# A helical minibinder against a bacterial monooxygenase

The target is a bacterial protein annotated as an antibiotic biosynthesis monooxygenase, and the chain used here may be a single domain of it. The binding site is mostly helical surface, with a little loop and strand alongside.

Target sequence: MPVFRLTEFTSRDMSKMVEFAETIREEVAAAGAEFIDVISVGEGKGIVIAKYATQAKMEAATEINKAAFGKMIAAGIVDSDSIRGQSGEITFSF

The binder is a 66-residue minibinder that meets this site with two helices joined by a loop.

Starting binder sequence: SLRARMIAEEIDRKENAVDDLEDIIEILKRSKEPEAEEYIEALRKIKEEKKQRIEELKAELAEVQN

Backbone model:
């Protein structure tokens, strides 16, 4: 059953976040998602959207995702207080 | 009160952040990456600052609830 993970965050500098994301592209690719997109929703807020083929694949990706956010927190790019995650099965697709 | 609820929610967010920081530090310790120690030290400092802020917020909450 395919699942999505959505992770909200705040960054004080989204362009630096994008620059950092390029440096860890292969590390993140090893997480096994079908895709991972980062979207900007204004006011320094972003959402990471990731699709996994199964719950188990999403769970296996958790440490890689946490390490990536940790590096951004350490660099001062992401506010650790702002991180909120949720996930769910796809119940309907058009 | 609204103020007391807002302070309590801030405490919750920071406690969750401290828990997340602890998890991340352990992940980086296991990773053996060349720059992991620099990340870990920065994250430890951030974690300790949040712990201090949580104690300040708890004291503020107690004052508001009186």
């Amino acid at each position: 059953m395919p699942v999505f993970r959505l992770t909200e965050f705040t960054s004080r500098d989204m362009s630096k976040m994008v620059e950092f994301a390029e440096t860890i592209r292969e590390e993140v690719a090893a997480a096994g998602a079908e895709f991972i997109d980062v979207i900007s929703v204004g006011e320094g807020k972003g959402i990471v959207i990731a699709k996994y083929a199964t719950q188990a694949k999403m769970e296996a990706a958790t440490e890689i995702n946490k390490a990536a956010f940790g590096k951004m927190i350490a660099a001062g790019i992401v506010d650790s207080d702002s991180i909120r995650g949720q996930s769910g099965e796809i119940t309907f697709s058009f | 009160s609204l103020r007391a609820r807002m302070i309590a929610e801030e405490i919750d967010r920071k406690e969750n952040a401290v828990d997340d920081l602890e998890d991340i530090i352990e992940i980086l310790k296991r990773s053996k990456e060349p720059e992991a120690e620099e990340y870990i030290e920065a994250l430890r400092k951030i974690k300790e600052e949040k712990k201090q802020r949580i104690e300040e917020l708890k004291a503020e909450l107690a004052e508001v609830q009186n």

All structures and binding effects described here are computed, and none has been measured.

On the target, the helical part of the site comprises E27, E63, K66, A67, G70, K71, I73, A74, S80 and D81, while I83 lies in a loop and R84 in a strand. The binder's first helix runs from target D81 toward E63, and its second returns past target K71, A74 and I73 to S80. Each trial makes one or two substitutions in the incumbent, the best design so far, and is judged against it. Substitutions always refer to the binder.

## The first helix along target A67, K71 and D81

Trial 1 makes L21->I and L28->Y in the first helix. L21 rests against target I73, while L28 only grazes target A67 and K71. Predicted affinity is lower, and the starting design remains the incumbent. I21 gives up I73 for a faint contact with target S80, and binder L43 loses target G70. Y28 lies against A67 and K71 and forms a hydrogen bond to the A67 backbone. That bond may not repay the cost of taking a hydroxyl out of water, although this trial alone cannot separate the two substitutions.

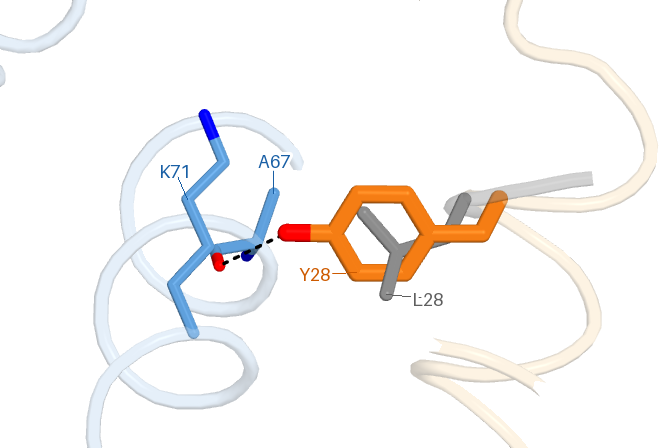
L28->Y beside target A67 and K71, with the old side chain in gray, the new one in orange and target residues in blue. Each close-up shows one of several predicted models, with close polar atoms joined by dashes; some don't hold up in repeat predictions, and the text doesn't count them.

Trial 2 makes R13->Q in the first helix, where the arginine has only a marginal contact with target D81. The prediction is essentially unchanged, so R13 stays. Q13 sits against D81 and forms a hydrogen bond to its backbone. A plausible reading is that the new bond merely replaces one with water.

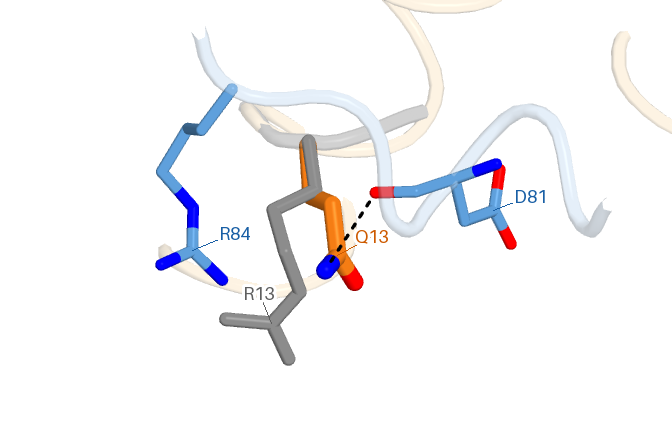
R13->Q shown with target D81 and R84.

Trial 3 pairs L21->I with L28->F. Again, the old leucines touch target I73 and, lightly, target A67 and K71, respectively. This variant comes out ahead in the prediction, and both substitutions are carried forward. F28 covers target A67, G70 and K71, while I21 and binder L43 change as in trial 1. The two variants differ only by the tyrosine hydroxyl, which suggests that this patch suits a wholly nonpolar ring. Glycine and alanine leave a shallow surface on a helix where such a ring can lie. The separate effect of I21 is unknown.

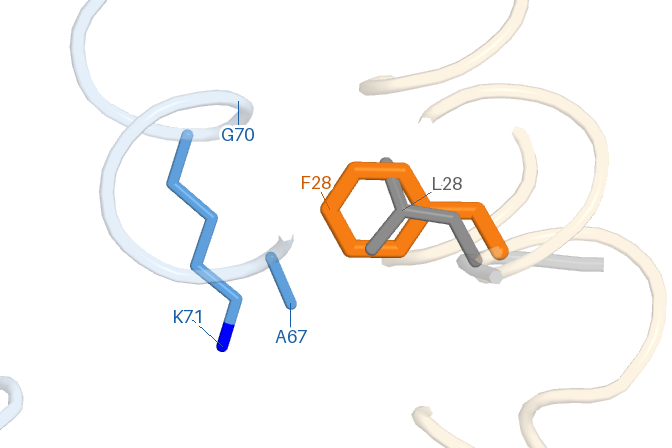
L28->F shown with target A67, G70 and K71.

## The target face around G70 and A74

Trial 4 makes Y39->D and A42->T in the second helix. In the incumbent, Y39 leans on target K71 and A42 on target A74. The pair is expected to enhance affinity, and both join the incumbent. D39 and T42 each contact A74. Threonine may fill the space beside this small residue better, and aspartate may suit the positive charge of nearby K71, though no salt bridge appears. Neither substitution can take the credit alone.

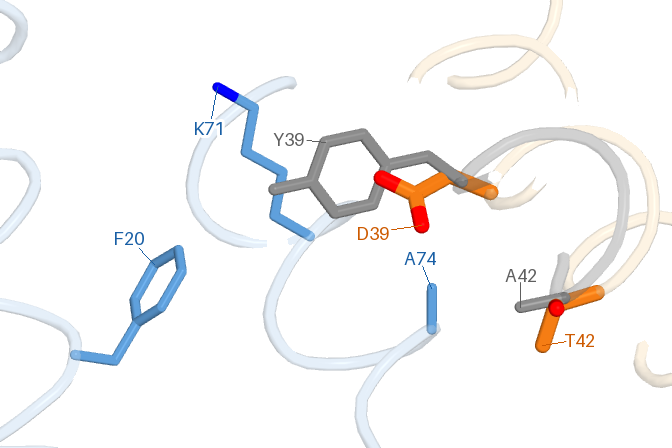
Y39->D and A42->T shown with target F20, K71 and A74.

Trial 5 makes A17->E and I24->V in the first helix. A17 touches target S80, and I24 lies across target K66 and G70. Predicted affinity is far lower, so neither is kept. E17 now meets target D81, while V24 retains both partners of the isoleucine. Target K66 gains a salt bridge with binder D20 but loses contact with binder I27. Two explanations are plausible: E17 brings negative charge up to an aspartate, and valine fills the space over G70 less completely.

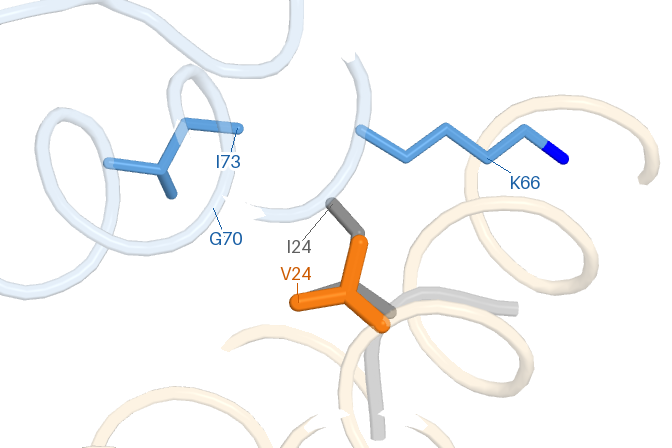
I24->V shown with target K66, G70 and I73.

Trial 6 makes I24->L alone, replacing the same contact with target K66 and G70. The variant scores far below the incumbent in the prediction and is dropped. L24 touches the same residues, so the contacts do not explain the loss. Leucine and isoleucine differ in branching and not in size, which suggests that exact shape matters here. A glycine on the target lets a side chain approach the backbone closely, perhaps leaving little room for adjustment.

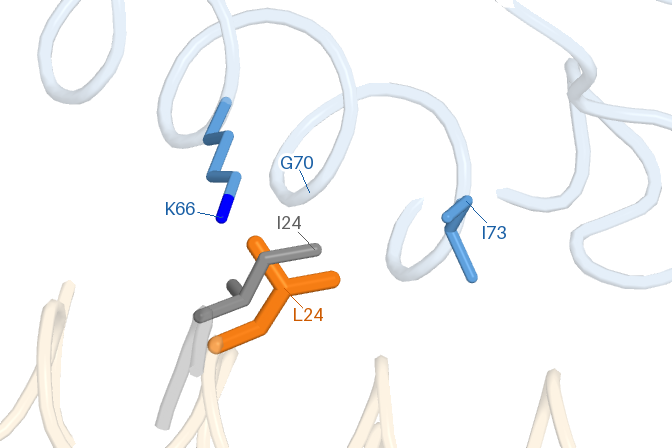
I24->L shown with target K66, G70 and I73.

Trial 7 makes T42->W in the second helix, where threonine sits against target A74. The substitution is expected to reduce affinity, and T42 stays. Despite its size, W42 only brushes A74. The indole probably cannot settle into a space that accommodates a small residue, so extra bulk yields no extra interface.

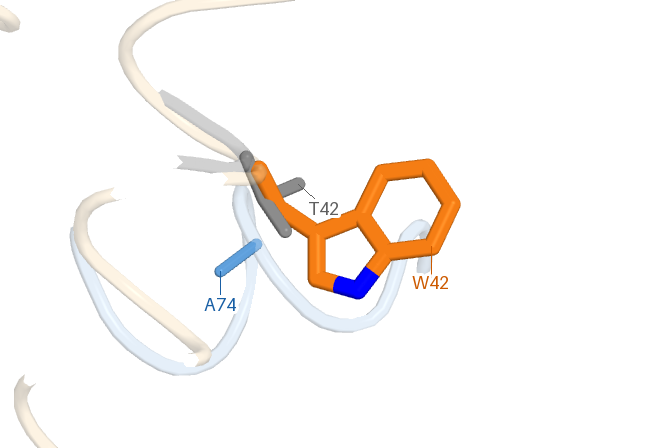
T42->W shown with target A74.

## Both helices near target I73, D81 and I83

Trial 8 combines K14->H in the first helix with I46->S in the second. K14 forms a salt bridge with target D81, and I46 is by now only in light contact with target I73. The pair comes out behind in the prediction and is set aside. H14 scarcely reaches D81 and S46 has no stable target contact, although binder A17 now touches D81. The lost salt bridge is a likely cost, since histidine is shorter and mostly uncharged. Serine could also weaken the binder's own helical packing.

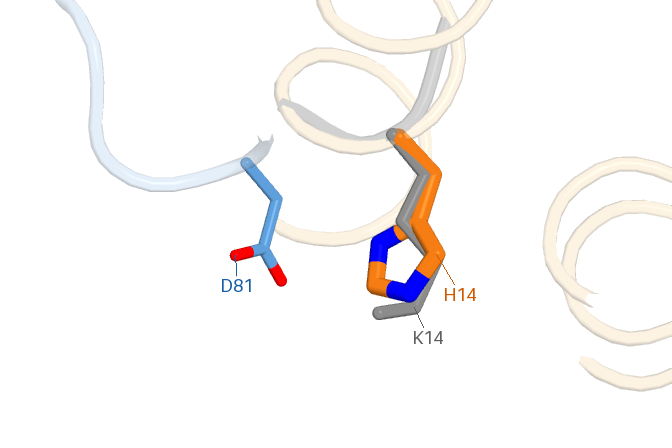
K14->H shown with target D81.

Trial 9 makes E37->A and L43->N in the second helix. E37 has no lasting contact with the target, whereas L43 nestles against target I73 and A74. Predicted affinity is lower, and the incumbent stands. A37 also stays clear of the target. N43 trades the leucine's contacts for a hydrogen bond to the backbone of target G70, and binder E10 comes near the like-charged target D81. The loss of nonpolar packing at position 43 seems the likeliest cause, though it is not isolated.

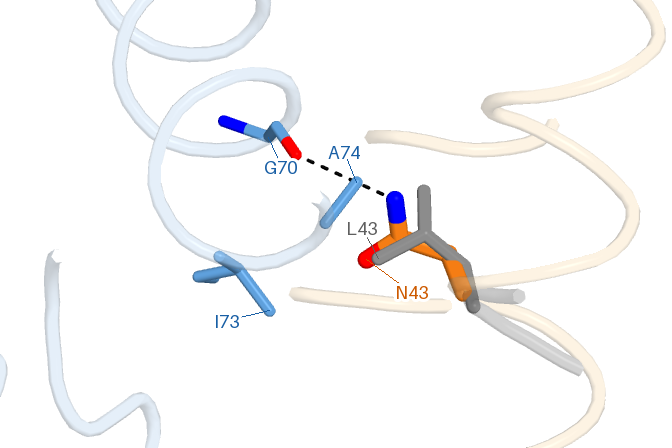
L43->N shown with target G70, I73 and A74.

Trial 10 makes D20->L in the first helix, where the aspartate has no consistent partner on the target. Predicted affinity is higher, and L20 enters the incumbent. The leucine reaches both target K66 and I83. Because this is a single substitution, the gain belongs to it, probably through the burial of more nonpolar surface. Lysine is charged only at its tip, and its hydrocarbon stem makes a good neighbour for leucine.

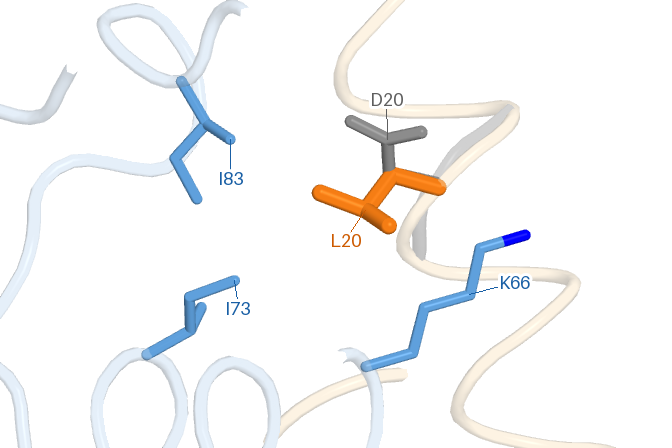
D20->L shown with target K66, I73 and I83.

Trial 11 makes A17->Q and R30->H in the first helix. A17 lies against target S80, and R30 forms a salt bridge with target E63. In the prediction, the variant scores below the incumbent, which is retained. Q17 shifts to target D81 and forms a hydrogen bond to its backbone, while H30 loses touch with the target. The broken salt bridge may account for the result. It is also possible that position 17 needs a small residue, since both longer replacements leave S80, but neither is tested alone.

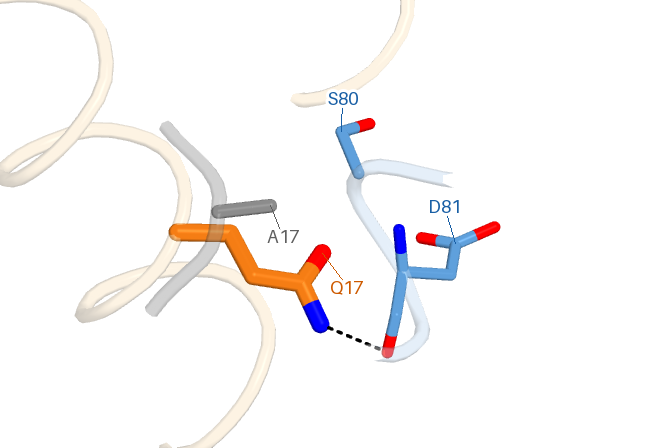
A17->Q shown with target S80 and D81.

Trial 12 makes T42->F and L43->W in the second helix. T42 contacts target A74, and L43 contacts target I73 and A74. The variant comes out far behind in the prediction and is discarded. Both rings keep those contacts, and W43 adds target G70. In the first helix, however, I24 and I27 lose target K66 and F28 loses target A67, while binder D23 presses against K66. The added bulk on one helix appears to pry the other out of position.

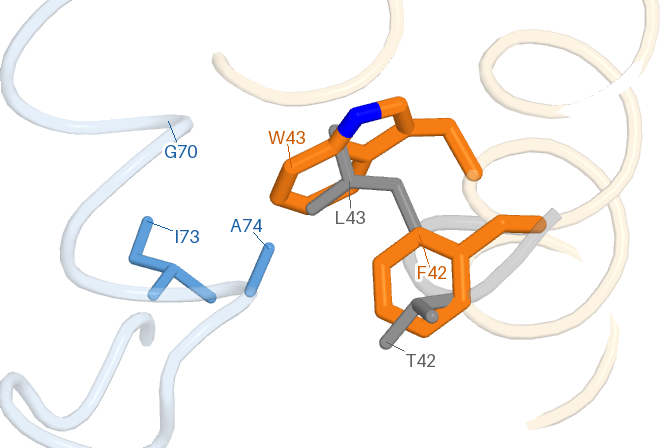
L43->W and T42->F shown with target G70, I73 and A74.

## The charged borders of the site

Trial 13 makes D23->Q and I27->N in the first helix. D23 forms a salt bridge with target K66, and I27 rests on target E63 and K66. Together they are expected to reduce affinity sharply, and neither is kept. Q23 holds K66 by a hydrogen bond, while N27 touches E63 and bonds to its backbone but leaves K66. Binder L20 also loses K66, and F28 loses target K71. Binder A17 gains target D81, and binder E33 moves away from target E27. Losing a charge pair together with nonpolar packing probably outweighs these compensations.

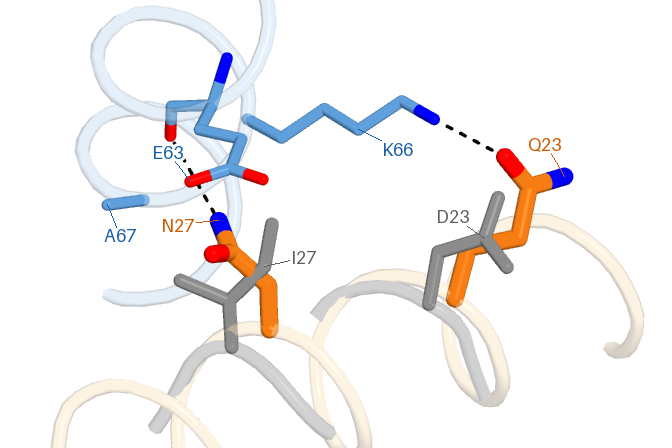
I27->N and D23->Q shown with target E63, K66 and A67.

Trial 14 makes R13->K in the first helix, where the arginine skims target D81 and R84. The variant scores about level with the incumbent, so R13 remains. K13 makes the same faint contacts, and binder E10 approaches the like-charged D81. Taken with trial 2, this suggests that position 13 contributes little to the modelled interface.

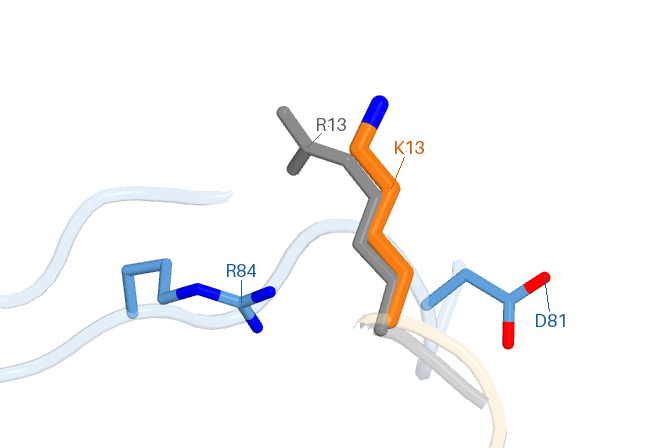
R13->K shown with target D81 and R84.

Trial 15 makes I27->R, replacing the first-helix isoleucine that lies on target E63 and K66. Predicted affinity is much lower, and I27 stays. R27 contacts target E63 and A67, with both a salt bridge and a backbone hydrogen bond to E63. However, it no longer touches K66, and binder R30 loses its own bridge to E63. The arginine seems to take over an existing charge pair at the expense of nonpolar packing, consistent with the result for asparagine here.

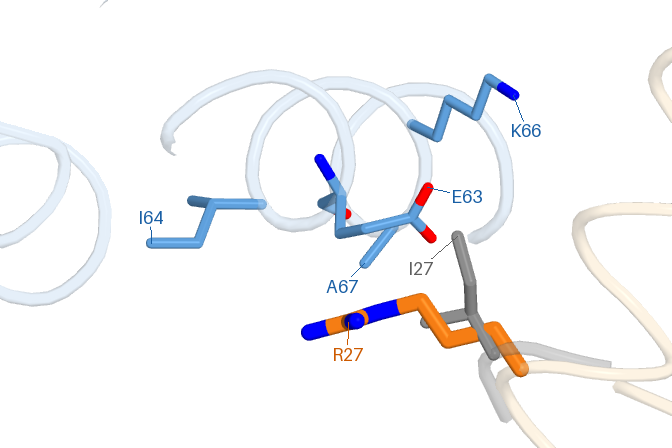
I27->R shown with target E63, I64, K66 and A67.

Trial 16 makes E33->A in the binder's loop. E33 forms a salt bridge with target K71 but also lies near the negative charge of target E27. Predicted affinity is about the same, and the incumbent keeps E33. A33 makes no persistent contact with the target. The lost attraction and the relieved repulsion may cancel, or both may be weak.

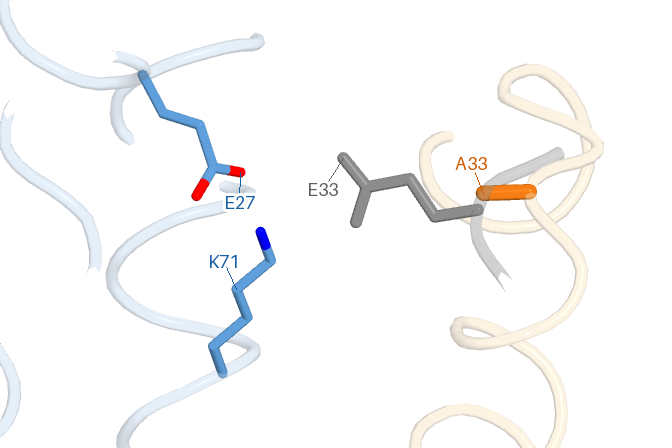
E33->A shown with target E27 and K71.

## What the target wants from a binder

The best design is the incumbent from trial 10, carrying D20->L, L21->I, L28->F, Y39->D and A42->T. Its predicted affinity is far higher than that of the start, and its interface is modelled with confidence.

Final binder sequence: SLRARMIAEEIDRKENAVDLIEDIIEIFKRSKEPEAEEDIETLRKIKEEKKQRIEELKAELAEVQN

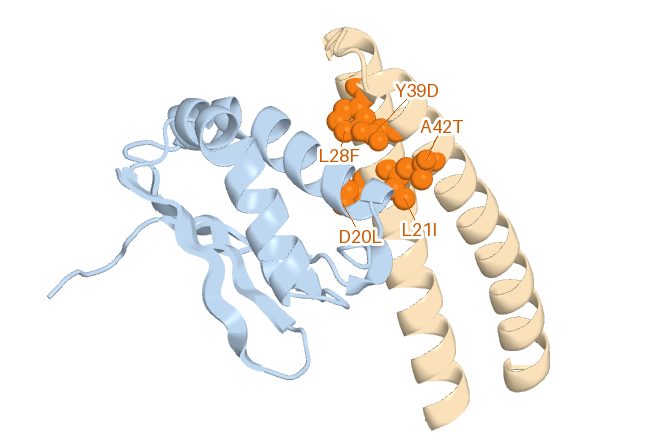
The whole final complex, with the target in pale blue, the binder in pale orange and the side chains that differ from the start as orange spheres.

The predictions favor a nonpolar stripe along the first helix: L20 against target K66 and I83, I24 over K66 and G70, I27 against E63 and K66, and F28 across A67, G70 and K71. They prefer isoleucine to leucine at position 24 and phenylalanine to tyrosine at position 28. On the second helix they favor modest side chains around target I73 and A74, with leucine at position 43 and with D39 and T42 supported as a pair.

Around this centre, the favored design keeps A17 small and holds salt bridges from binder K14 and K50 to target D81, from D23 to target K66, and from R30 to target E63. This evidence is softer, since K50 is never varied and the others change only alongside a second substitution. Positions 13 and 33 tolerate the replacements tried. The predictions argue against large rings at positions 42 and 43 and against polar residues at positions 27 and 43, even when these add a hydrogen bond or a salt bridge.